# Reading mutations in a nanobody against a uracil-DNA glycosylase-like protein

The surface covered by the binder is a mostly helical patch on a bacterial protein with a uracil-DNA glycosylase-like domain. Two stretches of the chain, far apart in sequence, supply its mixture of charged, polar and hydrophobic side chains.

Target sequence: MFEDIPKSLGNMKVREERHRLLEMPHIAPLTSFVHALREEMGSDYAIPYFDPLDGGIVAPMLFLLEAPGPKAVASGFISRNNPDETAKNTFLLTKEAGIDRKSTVLWNVVPWYIGSGSKIRPATIQDIKPALDSLRLLLSMLTKLQSIVLVGCKAALVESDVRRMHPAIKVFKISHPSPLFVNRLPGNREKLLEEIKRVAHAEIQL

Starting nanobody: QVQLVESGGGLVQAEGSLRLSCLVSGDILDIYILGWYRQAPGKQREFVARITSADVSSYADSVRGRFTISKDNSKKTLYLQMGSLQPEDTAVYYCRLYSGGLYWGQGTQVTVSS

In silico complex, binder last:
Amino acid sequence: MFEDIPKSLGNMKVREERHRLLEMPHIAPLTSFVHALREEMGSDYAIPYFDPLDGGIVAPMLFLLEAPGPKAVASGFISRNNPDETAKNTFLLTKEAGIDRKSTVLWNVVPWYIGSGSKIRPATIQDIKPALDSLRLLLSMLTKLQSIVLVGCKAALVESDVRRMHPAIKVFKISHPSPLFVNRLPGNREKLLEEIKRVAHAEIQL
Amino acid sequence: QVQLVESGGGLVQAEGSLRLSCLVSGDILDIYILGWYRQAPGKQREFVARITSADVSSYADSVRGRFTISKDNSKKTLYLQMGSLQPEDTAVYYCRLYSGGLYWGQGTQVTVSS
Repeated sequence: MFEDIPKSLGNMKVREERHRLLEMPHIAPLTSFVHALREEMGSDYAIPYFDPLDGGIVAPMLFLLEAPGPKAVASGFISRNNPDETAKNTFLLTKEAGIDRKSTVLWNVVPWYIGSGSKIRPATIQDIKPALDSLRLLLSMLTKLQSIVLVGCKAALVESDVRRMHPAIKVFKISHPSPLFVNRLPGNREKLLEEIKRVAHAEIQL
Repeated sequence: QVQLVESGGGLVQAEGSLRLSCLVSGDILDIYILGWYRQAPGKQREFVARITSADVSSYADSVRGRFTISKDNSKKTLYLQMGSLQPEDTAVYYCRLYSGGLYWGQGTQVTVSS
């Protein structure tokens, strides 16, 4: 089963296998967090799970993106294995930077889908502000966390909130792995790779 | 064999106070979420308050400033201190645990008379 490859969550059998991992010890508290948030927000909110192939509650690095895309809603997971180009770039670039996925957890500043049907829209401050309470709760559960990587300009908007919530945390800001950024100018992919390598090197320091 | 047992409900006059308790028995994870939910007649169950294993709490807007969630790890008990109660707080209150699995208590009735 080739489940740890780009876009593998496009396959229904791979999604079924991933669902069976939701209660593994490293991820079960985060699965519980998602269930709690779904019950609070109600059925009109689509909130995918954390990815069991990532590090879960033992991860030292949290990558925060903006909000789930349509492929994350469809697969049920916030995952670098989703069948979209942003997930593929995230997969390839973190691997090229030498970051073990078990050292990471991926999430979003806004945990729920903010599009209409298959059309996502950019997050606004009106989306982010209500979501900050859930982020505060999440950070209290990530007890091994050493750094937070804010991915893209929308996630960067919460930098001051994150520093207030966790004053000792290391905070990095990196470019977004979207093909809209990565392909916009020559060298953008390489710039993003170097930003991710800088995060990786900081985690090696004792 | 996780069990949650609520107590402390009853009838109270408007502006009064009650403290709800939820006894948690069985083996649970070190990292968990405990919460209170409520359901008024004819309405969907709604979130009231939650607290993480690290004592970080959150509240629904309708109860913020009036209700306080807390826990006592030695007694394995979750509390909800309810103040400034109003008739709209009338509901069955449920204890909820998120710990590797999803668990509900049976509920305790709170009735606030005007």

No binding is measured here; every structure and outcome is a computer prediction. Residues are numbered sequentially along each chain, without an antibody numbering scheme. All mutations are in the binder, and each design is built from, and compared with, the best design so far.

## Design 1

Are G100→S and L102→I, both in CDR3, likely to make the binder stickier?

Prediction: No, likely less sticky. Serine restricts a flexible backbone, and isoleucine branches closer to the main chain than leucine. Neither this design nor the starting nanobody has a reliable placement on the target, so the cause is uncertain.

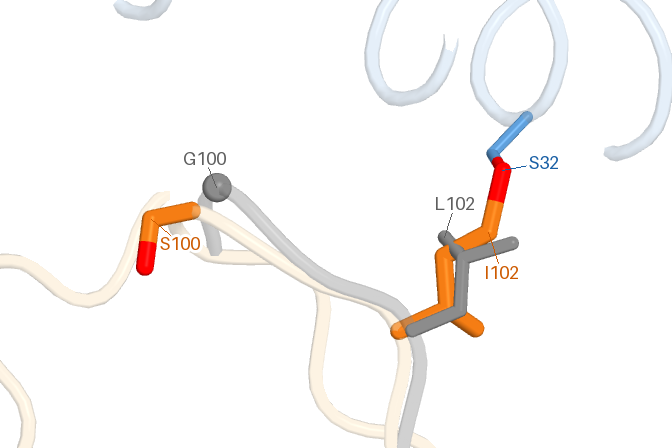
G100→S and L102→I near target S32, with the old binder laid onto the new pose, old side chains gray, new ones orange and target residues blue. Throughout, dashed lines are the polar contacts of just the one model drawn; the text goes by what most predictions agree on, which may be fewer bonds.

## Design 2

Does T52→Y in CDR2 strengthen or weaken the complex?

Prediction: It weakens it. A small hydroxyl-bearing side chain becomes a large aromatic one, but with the binding position unsettled, no particular clash can be blamed.

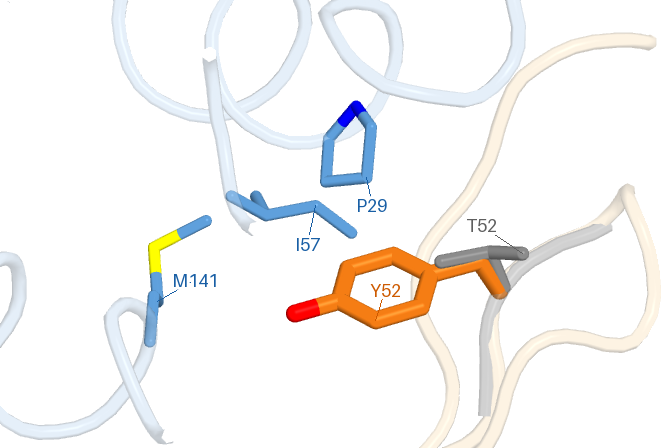
T52→Y with target P29, I57 and M141, the old binder laid onto the new pose.

## Design 3

Should you prioritize G101→R in CDR3 when choosing binders to make?

Prediction: No, deprioritize it; expected binding falls. Arginine adds a long, positively charged side chain where there was none. There are no dependable contacts to explain the decline.

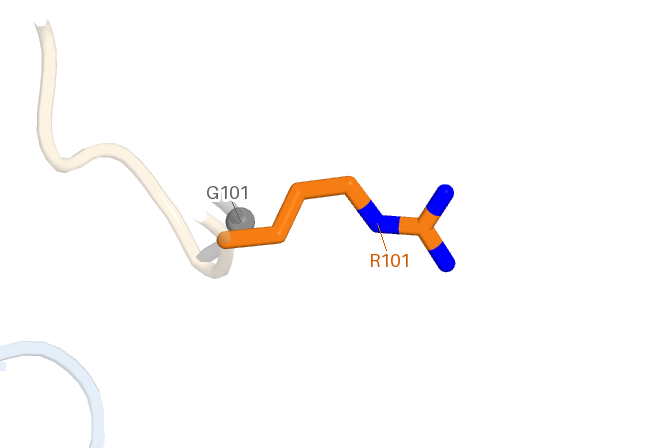
G101→R, with the old binder laid onto the new pose and no target residue close enough to draw.

## Design 4

Do Y98→H, G101→Y and L102→N make a better or a worse binder?

Prediction: A worse binder. CDR3 gets a smaller ring at one position, a new ring at another and a polar amide in place of leucine. The pose remains uncertain, and the three effects cannot be separated.

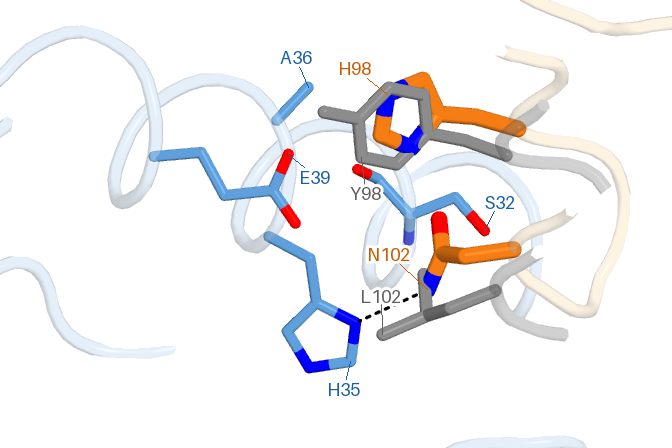
Y98→H and L102→N with target S32, H35, A36 and E39.

## Design 5

Is S58→K in CDR2 likely to help the binder stick?

Prediction: No, it likely sticks less well. Lysine can pair with an acidic side chain, but no trustworthy pose emerges to show it doing so.

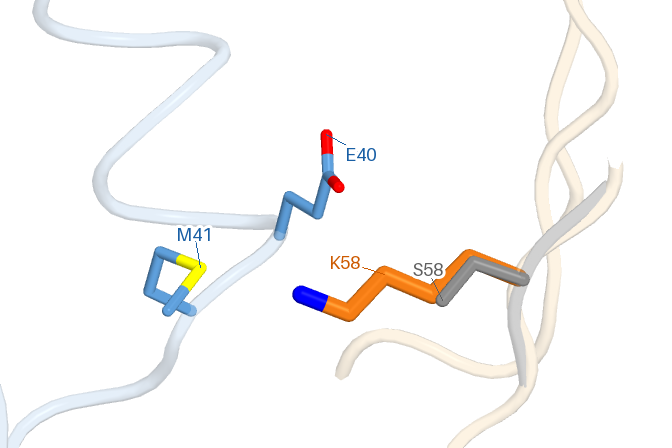
S58→K with target E40 and M41, the old binder laid onto the new pose.

## Design 6

Do I31→F in CDR1 and S58→G in CDR2 tighten or loosen the complex?

Prediction: They loosen it. One adds an aromatic ring and the other removes a side chain. The binder still lacks a well-defined position, leaving the reason open.

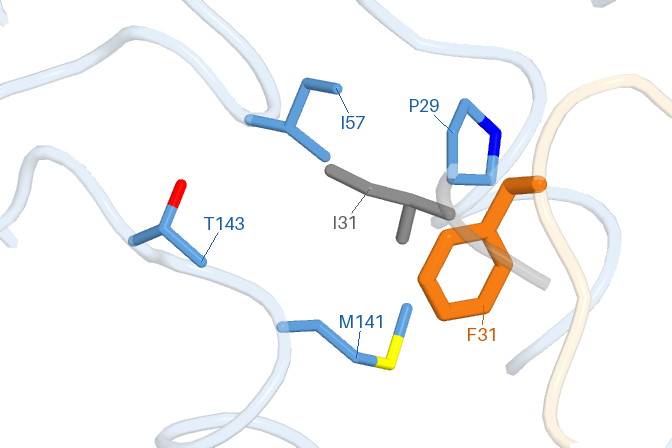
I31→F with target P29, I57, M141 and T143.

## Design 7

Do V56→E and S57→Q in CDR2 deserve priority?

Prediction: No; expected binding drops. Two short side chains become longer, and a hydrophobic one becomes charged. Again the placement is too doubtful to support an explanation, so the starting nanobody remains the best design so far.

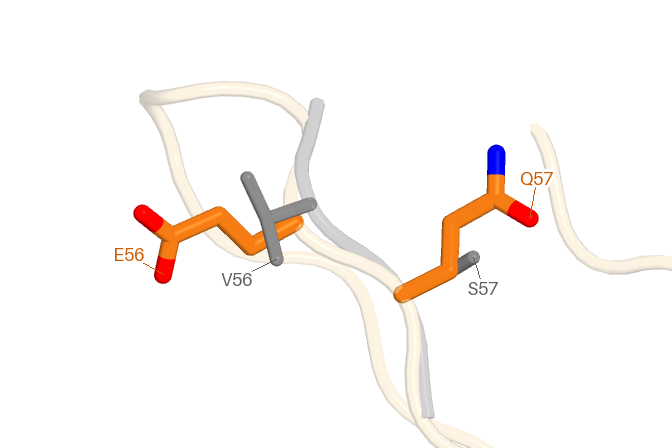
V56→E and S57→Q, with the old binder laid onto the new pose and no target residue within drawing range.

## Design 8

Would you judge the binder better or worse with L29→S in CDR1 and A54→Q in CDR2?

Prediction: Better, and both mutations carry forward. The binder now takes up a credible pose. Its Q54 rests against target S140, while its S29 makes no lasting contact. Glutamine's longer reach may help seat CDR2, although neither mutation is tested alone.

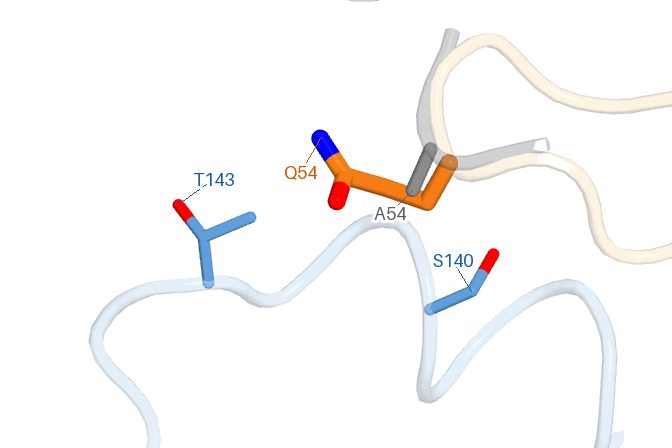
A54→Q with target S140 and T143.

## Design 9

Is S57→T in CDR2 likely to make the binder stickier?

Prediction: No, likely less sticky. Both serine and threonine form a hydrogen bond to target R136 through the binder's backbone. Threonine adds only a methyl group, and the contacts do not explain its cost.

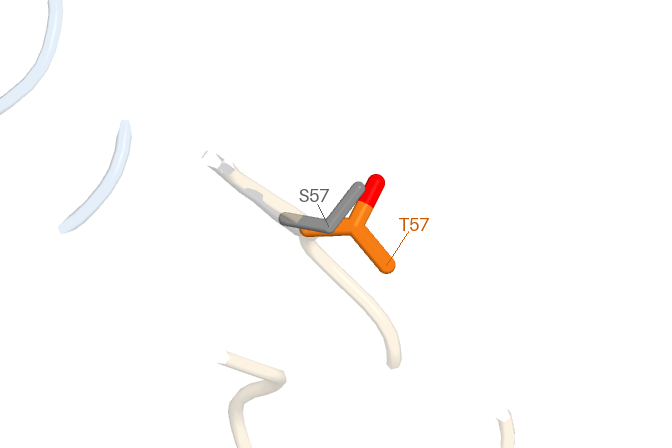
S57→T, with no target residue close enough to draw.

## Design 10

Do R50→W and S58→E in CDR2, with Y98→N in CDR3, strengthen or weaken the complex?

Prediction: They weaken it greatly, and the pose becomes unreliable. Before mutation, binder R50 forms a salt bridge with target E40 and lies against L137. Binder S58 grazes target D133, R136 and L137. Binder Y98 contacts target S32, H35, A36 and E39, hydrogen bonding to the last.

Tryptophan cannot replace the charge, glutamate may repel target D133, and asparagine lacks tyrosine's reach. Any of these could contribute.

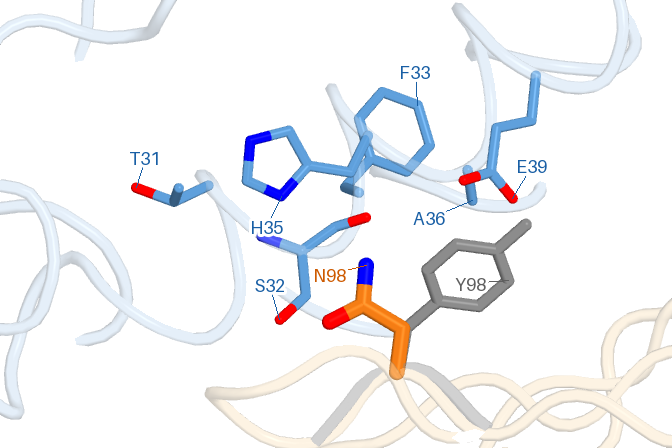
Y98→N laid onto the earlier pose, with target T31, S32, F33, H35, A36 and E39.

## Design 11

Should you prioritize T52→W in CDR2 together with Y98→T and G100→S in CDR3?

Prediction: No; expected binding falls sharply, and no dependable pose remains. In design 8, binder T52 sits against target L137 and hydrogen bonds to S140, while the backbone of binder G100 hydrogen bonds to target S32.

Tryptophan may be too bulky at binder position 52, as tyrosine may have been in design 2. Threonine at 98 gives up the ring that reaches target E39, and serine at 100 may alter the loop. The blame cannot be divided.

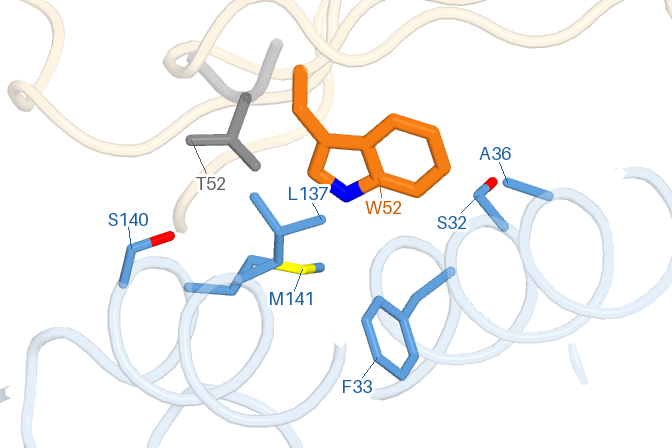
T52→W with target S32, F33, A36, L137, S140 and M141.

## Design 12

Does I33→L in CDR1 give a better or a worse binder?

Prediction: A much better binder, and the new best design so far. Both isomers nestle against target F33 and M141, so the contact changes lie elsewhere. Binder Y32 gains packing against target A28, P29 and S32. Meanwhile, binder I31 loses target P29 and M141, and binder R50 loses target L137.

Moving the branch one carbon outward may let CDR1 settle differently on this hydrophobic patch, bringing the neighboring tyrosine into play.

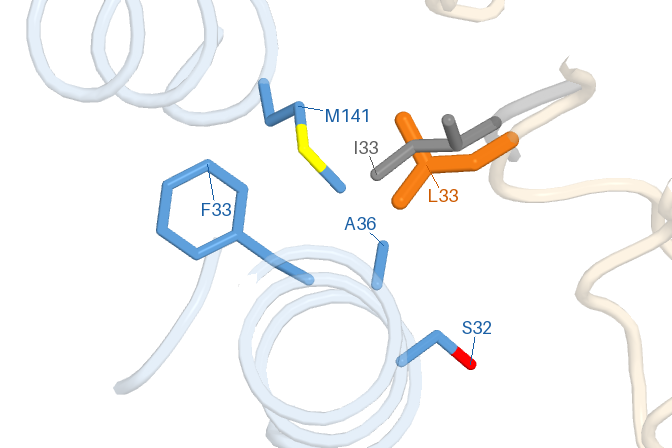
I33→L with target S32, F33, A36 and M141.

## Design 13

Are D30→S in CDR1, S53→M in CDR2 and S99→A in CDR3 likely to improve the binder's grip?

Prediction: Yes, it is likely stickier, and all three carry forward. Binder positions 30 and 53 have no persistent target contact before or after. Position 99 gives up a faint touch on target S32, and binder L102 no longer packs against target H35. These contacts do not account for the gain, which might come from loop shape or the removal of a negative charge.

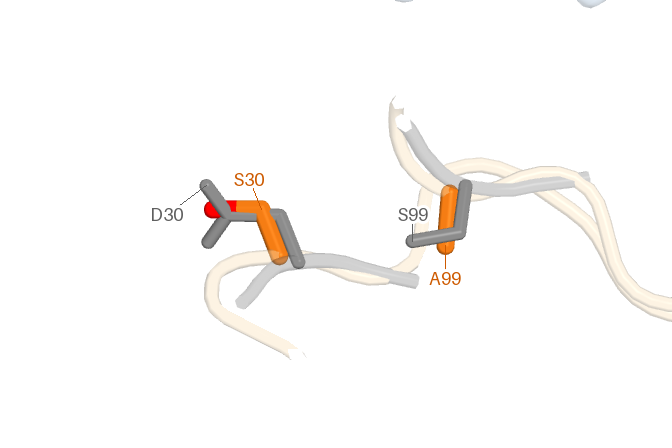
S99→A and D30→S, with no target residue near enough to draw.

## Design 14

Does L33→K in CDR1, with R96→L and L102→I in CDR3, strengthen or weaken the complex?

Prediction: It weakens it severely, leaving the pose in doubt. Lysine puts a charge where binder L33 meets the hydrophobic target residues F33 and M141. Losing binder R96 removes a salt bridge to target E39. Binder L102 only brushes target H35, so the first two mutations are the likelier causes, though none is isolated.

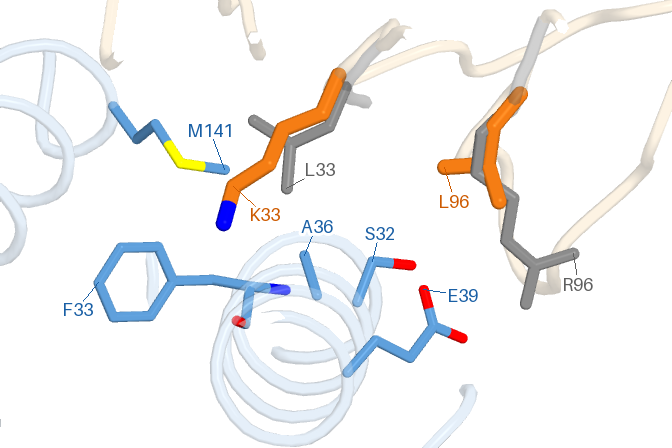
L33→K and R96→L laid onto the earlier pose, with target S32, F33, A36, E39 and M141.

## Design 15

Is Y98→L in CDR3 worth prioritizing?

Prediction: No; expected binding drops steeply, and the binder loses its defined position. Binder Y98 lies across target S32, A36 and E39 and hydrogen bonds to E39. Leucine offers neither the flat ring nor the hydroxyl. This single mutation suggests that hydrophobic bulk is not enough here, consistent with the earlier losses in designs carrying histidine, asparagine or threonine at this position.

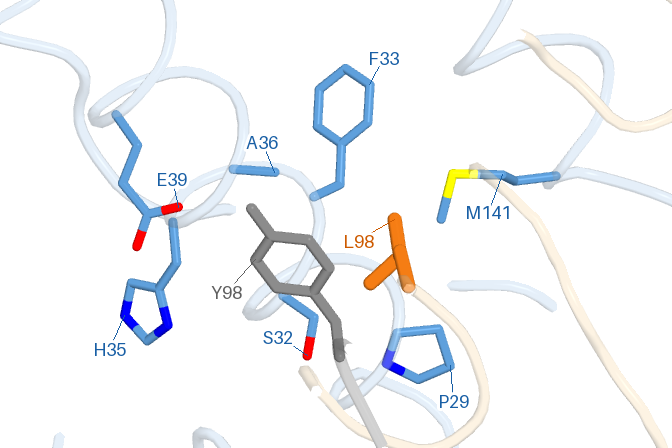
Y98→L with target P29, S32, F33, H35, A36, E39 and M141.

## Design 16

Is the binder better or worse with S29→L and L33→I in CDR1 and L102→G in CDR3?

Prediction: Worse, although it keeps its pose. Binder position 29 stays clear of the target, I33 still meets target F33 and M141, and G102 loses a light touch on target H35.

Elsewhere, binder Y37 loses its hydrogen bond to target E39. Binder R50 loses both its packing on target A36 and its hydrogen bond to that residue's backbone. New contacts from binder R50 to target L137 and binder Y98 to target H35 apparently do not compensate. The result fits the preference for leucine in design 12, though three mutations act together here.

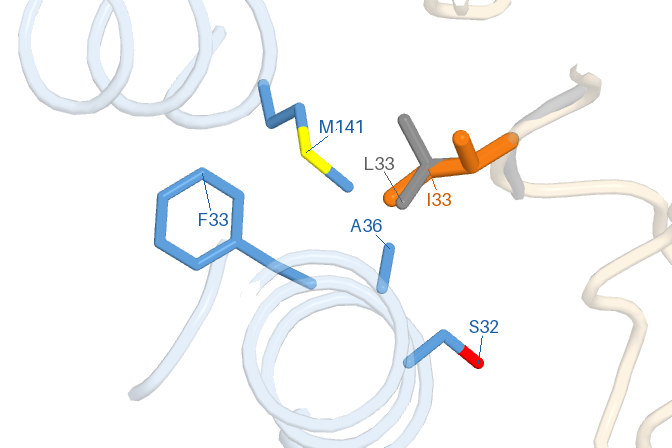
L33→I with target S32, F33, A36 and M141.

## What the predictions favor

The best design overall is design 13, carrying L29→S, D30→S, I33→L, S53→M, A54→Q and S99→A. It is predicted to bind far better than the starting nanobody, with a confidently modelled interface.

Final nanobody: QVQLVESGGGLVQAEGSLRLSCLVSGDISSIYLLGWYRQAPGKQREFVARITMQDVSSYADSVRGRFTISKDNSKKTLYLQMGSLQPEDTAVYYCRLYAGGLYWGQGTQVTVSS

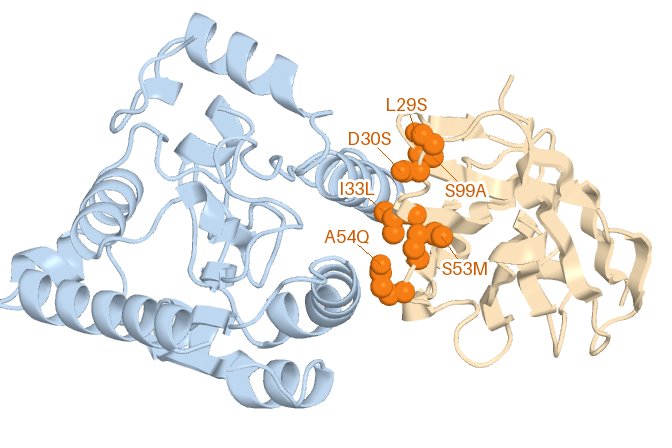
The final complex, with the target pale blue, the binder pale orange and side chains that differ from the start as orange spheres.

The predictions favor leucine at binder position 33, against target F33 and M141, with the ring of binder Y32 covering target A28, P29 and S32. They also favor tyrosine at binder position 98, which combines packing with a hydrogen bond to target E39. Positions 33 and 98 have the clearest support, from single mutations.

The target's acidic residues are met by arginines: binder R50 pairs with E40, R96 with E39 and framework R64 with D133. In the framework, binder Y37 also hydrogen bonds to target E39, and binder F47 lies against target E40.

On the other helical stretch, the model favors compact CDR2 side chains. Binder T52 hydrogen bonds to target S140, binder V56 and S58 rest on target L137, and the backbone of binder S57 bonds to target R136. The longer binder Q54 reaches target S140 and T143.

The predictions argue against large aromatics at binder position 52, threonine at 57 and replacing Y98. More tentatively, since these mutations come in groups, they argue against placing a charge at 33 or removing R50 or R96.